A helical surface studded with alanines poses an awkward chemical problem: methyl groups offer a binder little to grip, and the polar side chains around them are already well served by water. The site on this target, a bacterial zinc transporter, was such a surface.

Target sequence: MSEKSTIEKLQILLPHWVEHNNNHEAEFSKWAEAAGQAGEKSLAELLNKAVASMAATDAILKEALKLVGGPGKEHHHHHHHGHDHDHDHHHN

Starting nanobody: EVQLVESGGGLVQPGRSLTLSCAASGFTVSTNSMGWYRQAPGKQRELVAAIHGGGTIYADSVKGRFTISRDNAKNSIYLQMNSLRPEDTALYYCAAFIASTGDTYWGQGTQVTVSS

Structure prediction before any mutation:
């Protein structure tokens, strides 16, 4: 009762990992722009590639979140009424 | 409201080419990450290609054959698919990864069938 299951732990961790990734994506995108403006085109391209890669990873993590019953069933404050909703696999 | 509309799918013979298009509205494609994914029957959805700024990535299975591109004026992305193989048969989805919200949006998909 007092210990969280693996599923319950992942329901907490997955949103945090995605948020952390979004923070890195924003930072990499900012420095890609700065590198490009400094004439370092190859560096800017690599940083942009990293952003594209992390965004793709976020999509996989969000699918994992749906699989464990994610926040679409519940708001961060218990008010995520099942509307806004939360995509199951059908996307309707 | 974010919308993604895919087009360009169809039935083609192996070795042929197709170009998929994804028209976006409700956000700007140039400032967000965009991608193409595919799902074959009985399989999990998989990444095909993604783009952010001038950076692109590809699944190993499509490198050298597929090219993702972006047209900022049309607010659209494309997938040029060359040397198509039967294993490329799938429902292809456009995806948007909105930087400001962290939200992901999907189109409804366009079917690509590669068969003799």
């Amino acid at each position: 009762m007092s210990e969280k299951s693996t599923i319950e732990k992942l329901q907490i961790l997955l949103p945090h990992w995605v948020e952390h990734n979004n923070n890195h994506e924003a930072e990499f995108s900012k420095w890609a722009e700065a590198a490009g403006q400094a004439g370092e085109k190859s560096l800017a391209e690599l940083l942009n590639k990293a952003v594209a890669s992390m965004a793709a990873t976020d999509a996989i993590l969000k699918e994992a979140l749906k699989l464990v019953g994610g926040p679409g069933k519940e708001h961060h404050h218990h008010h995520h009424h099942g509307h806004d909703h939360d995509h199951d696999h059908h996307h309707n | 409201e974010v919308q993604l509309v895919e087009s360009g799918g169809g039935l083609v013979q192996p070795g042929r080419s197709l170009t998929l298009s994804c028209a976006a509205s409700g956000f700007t494609v140039s400032t967000n990450s965009m991608g193409w994914y595919r799902q074959a029957p009985g399989k999990q959805r998989e990444l095909v290609a993604a783009i952010h700024g001038g950076g692109t990535i590809y699944a190993d299975s499509v490198k050298g054959r597929f090219t993702i591109s972006r047209d900022n004026a049309k607010n659209s992305i494309y997938l040029q698919m060359n040397s198509l193989r039967p294993e490329d048969t799938a429902l292809y989805y456009c995806a948007a990864f909105i930087a400001s919200t962290g939200d992901t949006y999907w189109g409804q998909g366009t079917q690509v069938t590669v068969s003799s």

All structures and binding effects here came from computation, not experiment. Numbering is sequential along each chain, with no antibody scheme.

In the starting model, the nanobody's CDR2 loop lay against target residues N48 to S53. Its CDR3 met target A55, A59 and K62, while framework residues Y37, L47 and W106 covered target A56 and A59. Each variant was compared with the parent sequence, the best design up to that point.

## Variant 1: G53A

G53A, in CDR2, was predicted to weaken binding greatly. The glycine had only grazed target N48, yet with alanine the nanobody could not be placed reliably. Perhaps the loop needed a backbone shape that glycine adopts most easily.

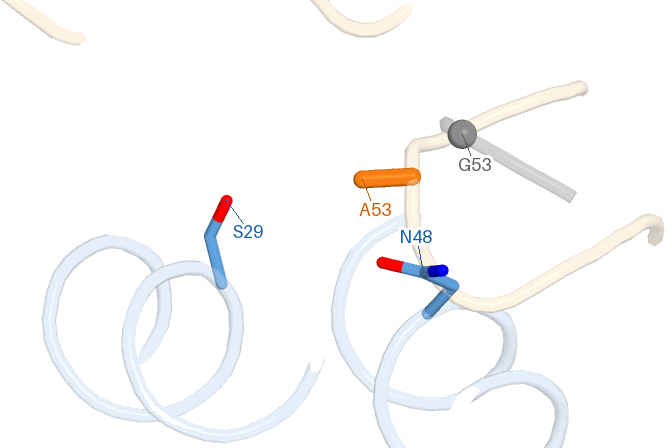
G53A laid onto the parent's pose near target S29 and N48, with the old side chain gray, the new one orange and target residues blue. Each close-up shows one of several predicted models, with close polar atoms joined by dashes; only those that persist from model to model count as bonds in the text.

## Variant 2: I51T

The CDR2 substitution I51T was predicted to be harmless, but brought no gain and was not kept. Both residues merely brushed target A52, so the added polarity probably mattered little to the interface.

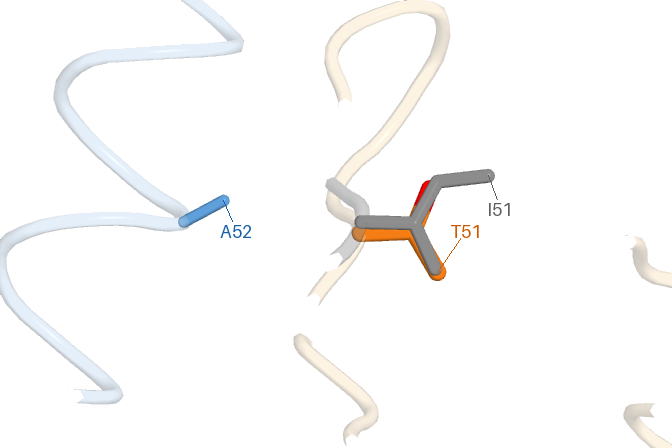
I51T beside target A52.

## Variant 3: S33G

With S33G, in CDR1, predicted affinity was lower. Serine had lightly touched target V51, A52 and A55, and glycine left the pose uncertain. Removing the side chain may have opened a gap over this nonpolar patch.

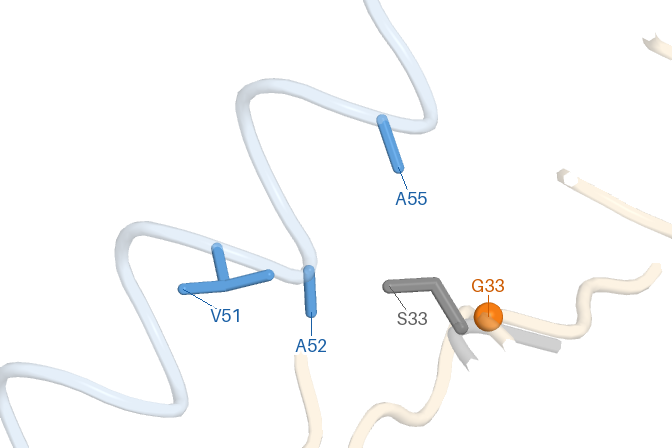
S33G with target V51, A52 and A55.

## Variant 4: G54Y

G54Y, in CDR2, made a poorer predicted binder. Glycine had skimmed target E45 and N48, whereas tyrosine gave no dependable model of the complex. Its ring may have been too bulky for this polar spot.

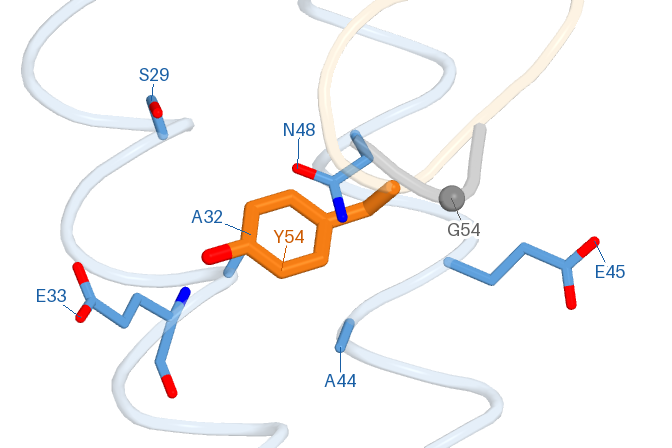
G54Y laid onto the parent's pose, near target A44, E45 and N48.

## Variant 5: G55T and T56I

Together, G55T and T56I left the nanobody less likely to bind, by the model. In CDR2, G55 had lain just within reach of target E45, N48, K49 and A52, and T56 of target K49. No trustworthy pose emerged, and the two effects could not be separated.

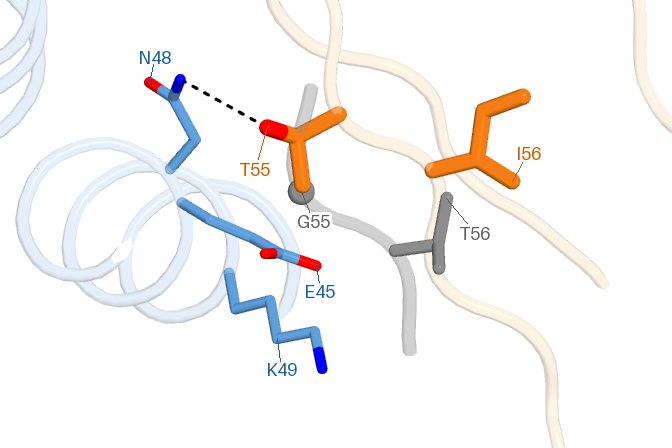
G55T and T56I with target E45, N48 and K49.

## Variant 6: F97H

F97H, in CDR3, was predicted to strengthen binding, and it entered the parent sequence. Phenylalanine had rested against target A55 and A59, while histidine kept only A55. Meanwhile, binder Y37 traded its hydrogen bond to the backbone of target A56 for packing against A59. These contacts did not readily explain the gain.

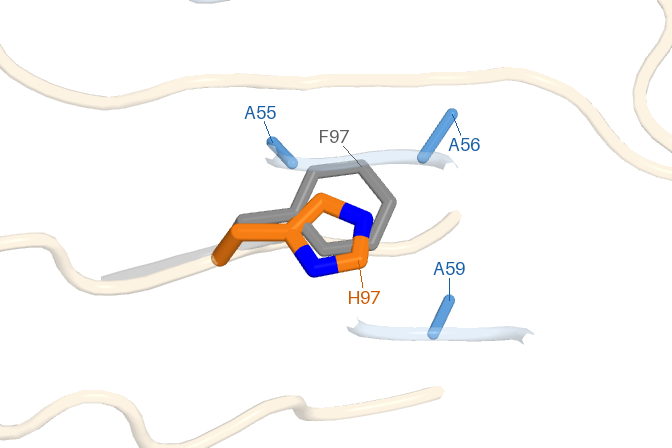
F97H with target A55, A56 and A59.

## Variant 7: G54Y and I57L

Pairing G54Y with I57L, also in CDR2, lowered predicted affinity. Tyrosine, like glycine, hardly engaged target E45 and N48. Leucine kept isoleucine's packing against target S53 but lost that against K49. The earlier result for G54Y alone made tyrosine the likelier cause.

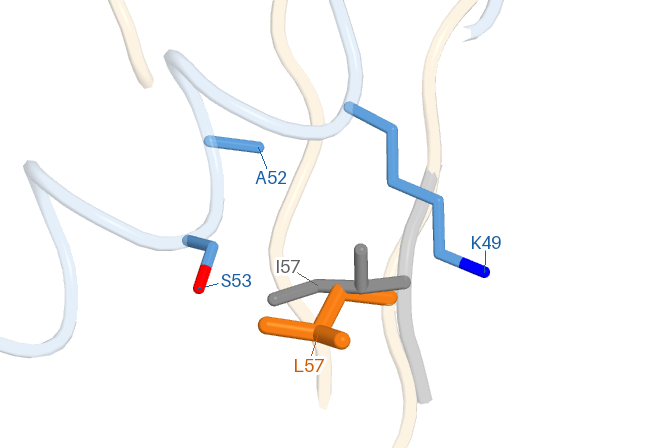
I57L, one of the pair, with target K49, A52 and S53.

## Variant 8: I57L

On its own, I57L left predicted affinity about the same and was not adopted. Packing against target K49 again disappeared while that against S53 remained. This loss seemed tolerable, which pointed to G54Y as the previous variant's liability.

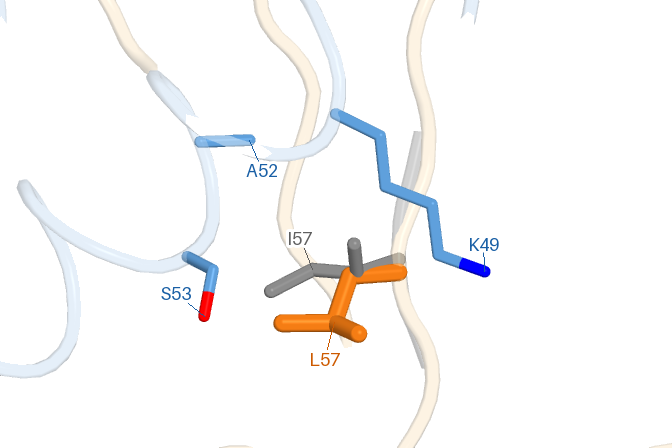
I57L with target K49, A52 and S53.

## Variant 9: H52N and D103E

The combination of H52N and D103E was predicted to be very harmful. In CDR2, H52 had hydrogen-bonded to target S29 and packed against N48, V51 and A52, whereas D103 in CDR3 scarcely reached target K62. The variant's placement was uncertain. Losing histidine seemed the larger disruption, though the pair could not establish that.

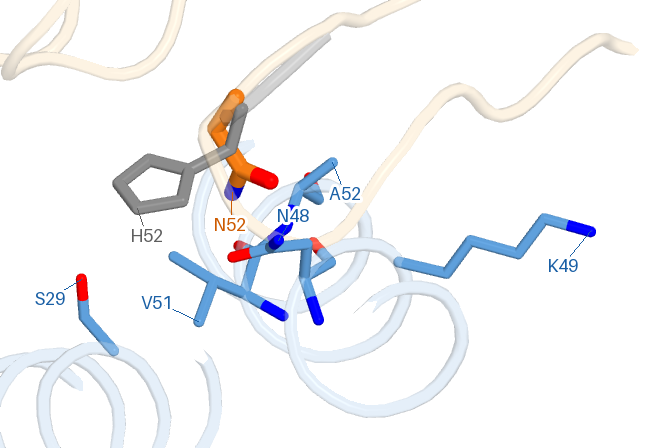
H52N laid onto the parent's pose, near target S29, N48, V51 and A52.

## Variant 10: H52F

Predicted affinity was far lower with H52F, and no convincing pose was found. Phenylalanine preserved a flat ring, but it was larger and lacked the nitrogens that could hydrogen-bond to target S29. Aromatic character alone was apparently insufficient.

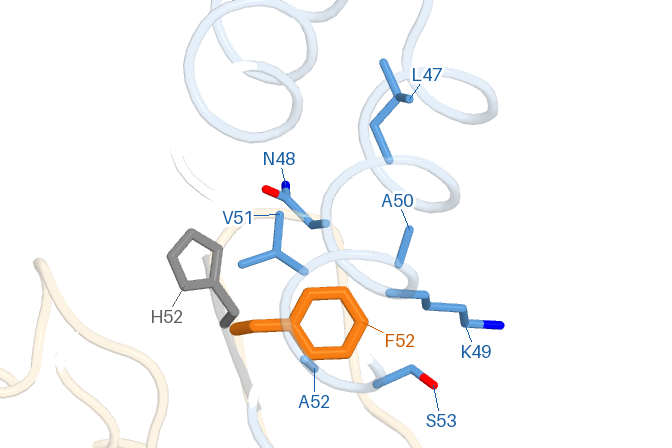
H52F laid onto the parent's pose, near target N48, V51 and A52.

## Variant 11: G55N

G55N was predicted to weaken binding. Where glycine had made only glancing contacts, asparagine packed against target E45, N48 and K49 and hydrogen-bonded to N48. The added contacts did not explain the loss; a side chain here may have strained the loop.

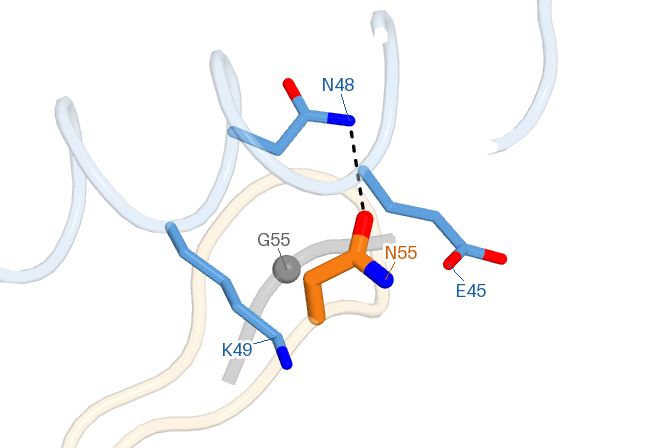
G55N with target E45, N48 and K49.

## Variant 12: G54N

With G54N, predicted affinity was higher, and the substitution joined F97H in the parent sequence. Asparagine turned glycine's faint contacts into packing against target E45 and a hydrogen bond to N48. A compact amide, able to donate and accept hydrogen bonds, plausibly suited this polar spot better than tyrosine's large ring.

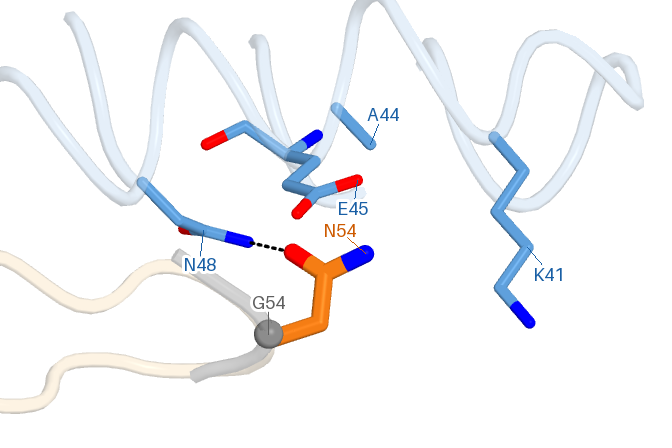
G54N with target K41, A44, E45 and N48.

## Variant 13: H52T

H52T produced a much poorer predicted binder. The nanobody took a different pose, in which threonine packed against and hydrogen-bonded to target N48. Histidine's contacts with target S29, V51 and A52 were gone, suggesting that the shorter side chain could not span them.

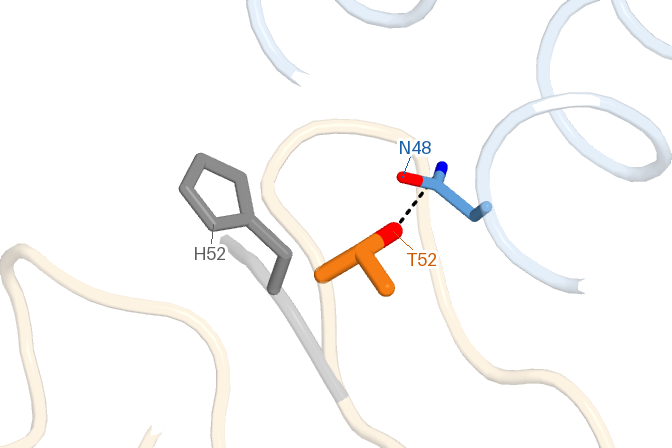
H52T near target N48, with the parent laid onto the new pose.

## Variant 14: H52I

By the model, H52I made the nanobody far less likely to bind, and its position on the target was unresolved. Isoleucine offered nonpolar bulk, but probably could not mimic a flat ring, and its side chain could not hydrogen-bond to target S29.

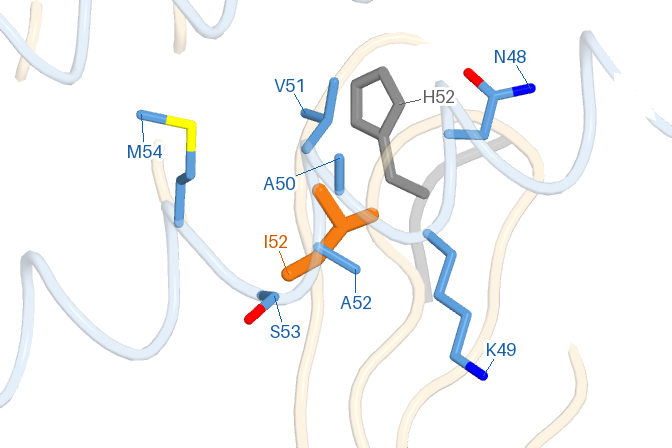
H52I laid onto the parent's pose, near target N48, V51 and A52.

## Variant 15: I57L

In the parent sequence carrying N54, I57L was again predicted to be harmless, and it was not retained. Leucine kept the packing against target K49 and S53 and added A52, while binder Y37 lost its packing against target A59. The two isomers appeared largely interchangeable here.

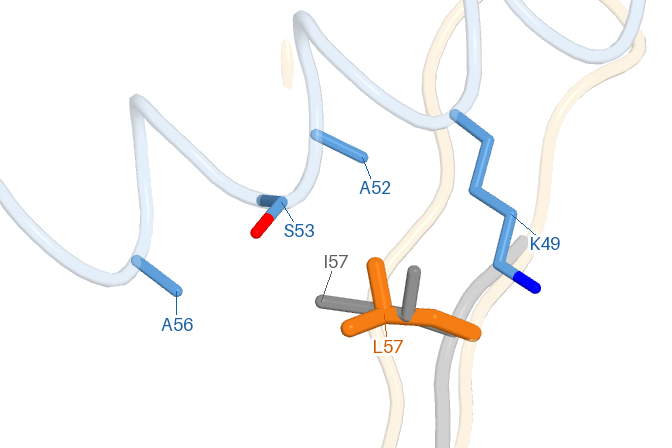
I57L with target K49, A52, S53 and A56.

## Variant 16: I57D

I57D sharply lowered predicted affinity. Isoleucine had leaned on target K49 and S53, and aspartate yielded no reliable pose. Although a nearby lysine might seem to invite a negative charge, this position probably needed hydrocarbon packing, and stripping water from a carboxylate is costly.

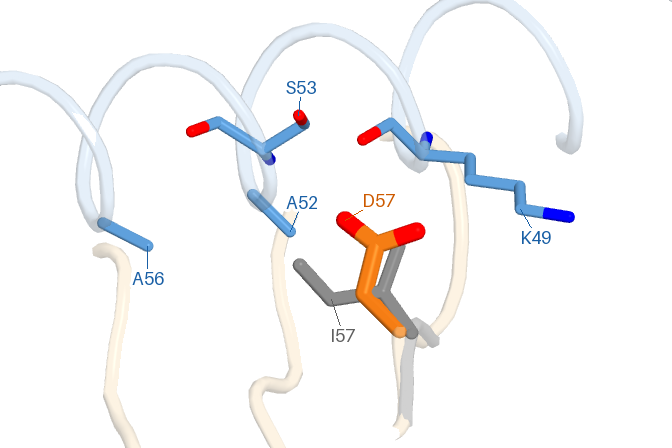
I57D laid onto the parent's pose, near target K49, A52, S53 and A56.

## Variant 17: S33V and T56S

S33V with T56S was predicted to be helpful, and both passed into the parent sequence. Valine packed against target V51, A52 and A55, which serine had only brushed, although binder H52 lost its packing against target A52. Binder position 56 stayed in marginal contact with target K49. Better nonpolar packing was a plausible explanation, but neither substitution was tested alone.

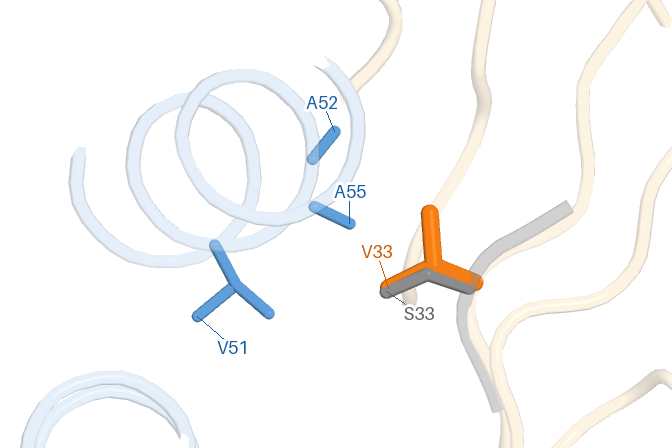
S33V with target V51, A52 and A55.

## Variant 18: H52Y

H52Y was predicted to weaken binding severely. Histidine had bridged target S29, N48 and V51, and with tyrosine the model settled on no clear arrangement. Tyrosine can hydrogen-bond, but its hydroxyl probably lay too far out to replace a ring nitrogen.

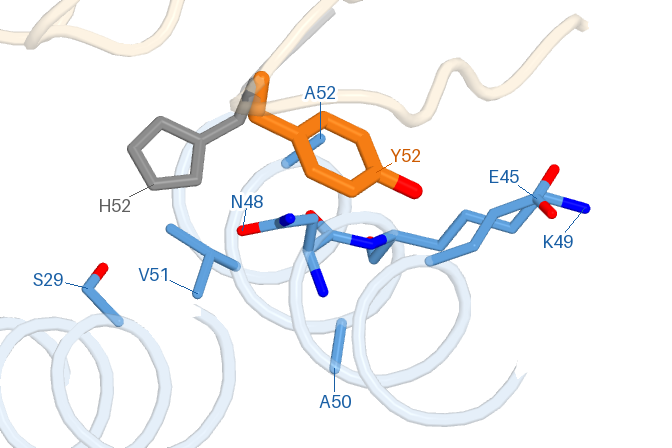
H52Y laid onto the parent's pose, near target S29, N48 and V51.

## What the predictions favored

The best design was variant 17, carrying S33V, G54N, T56S and F97H. It was a far better predicted binder than the start, with an interface modelled at moderate confidence.

Final sequence: EVQLVESGGGLVQPGRSLTLSCAASGFTVSTNVMGWYRQAPGKQRELVAAIHGNGSIYADSVKGRFTISRDNAKNSIYLQMNSLRPEDTALYYCAAHIASTGDTYWGQGTQVTVSS

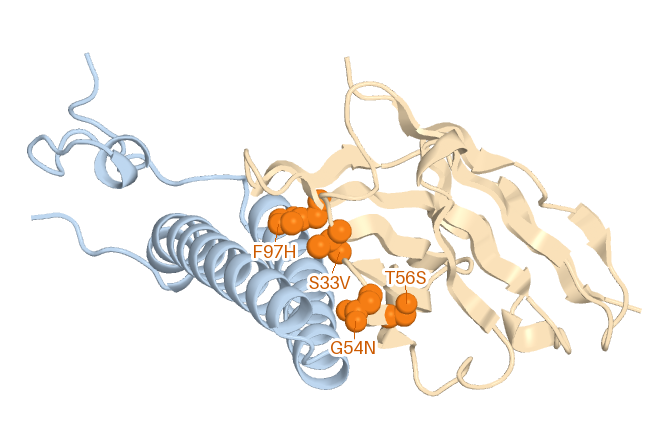
The final complex, with the target pale blue, the binder pale orange and side chains that differ from the start as orange spheres.

Above all, the predictions favored histidine at binder position 52, hydrogen-bonded to target S29 and packed against N48 and V51. Around it, they favored a compact amide at 54 for target E45 and N48, and isoleucine or leucine at 57 for target K49, A52 and S53. Histidine was preferred to phenylalanine at binder position 97, where the final model showed hydrogen bonds to target N22 and E25. Valine at 33 covered the target's nonpolar patch, though its support came from a paired substitution.

Binder positions that were never varied completed the interface. Y37 and L47 lay against target A59 and A56, R45 formed a salt bridge with target E63, and T104 and the G102 backbone hydrogen-bonded to target K62.

In the binder, the predictions argued against replacing H52, adding side chains at glycines 53 and 55, or placing a bulky ring at 54, a negative charge at 57 or glycine at 33.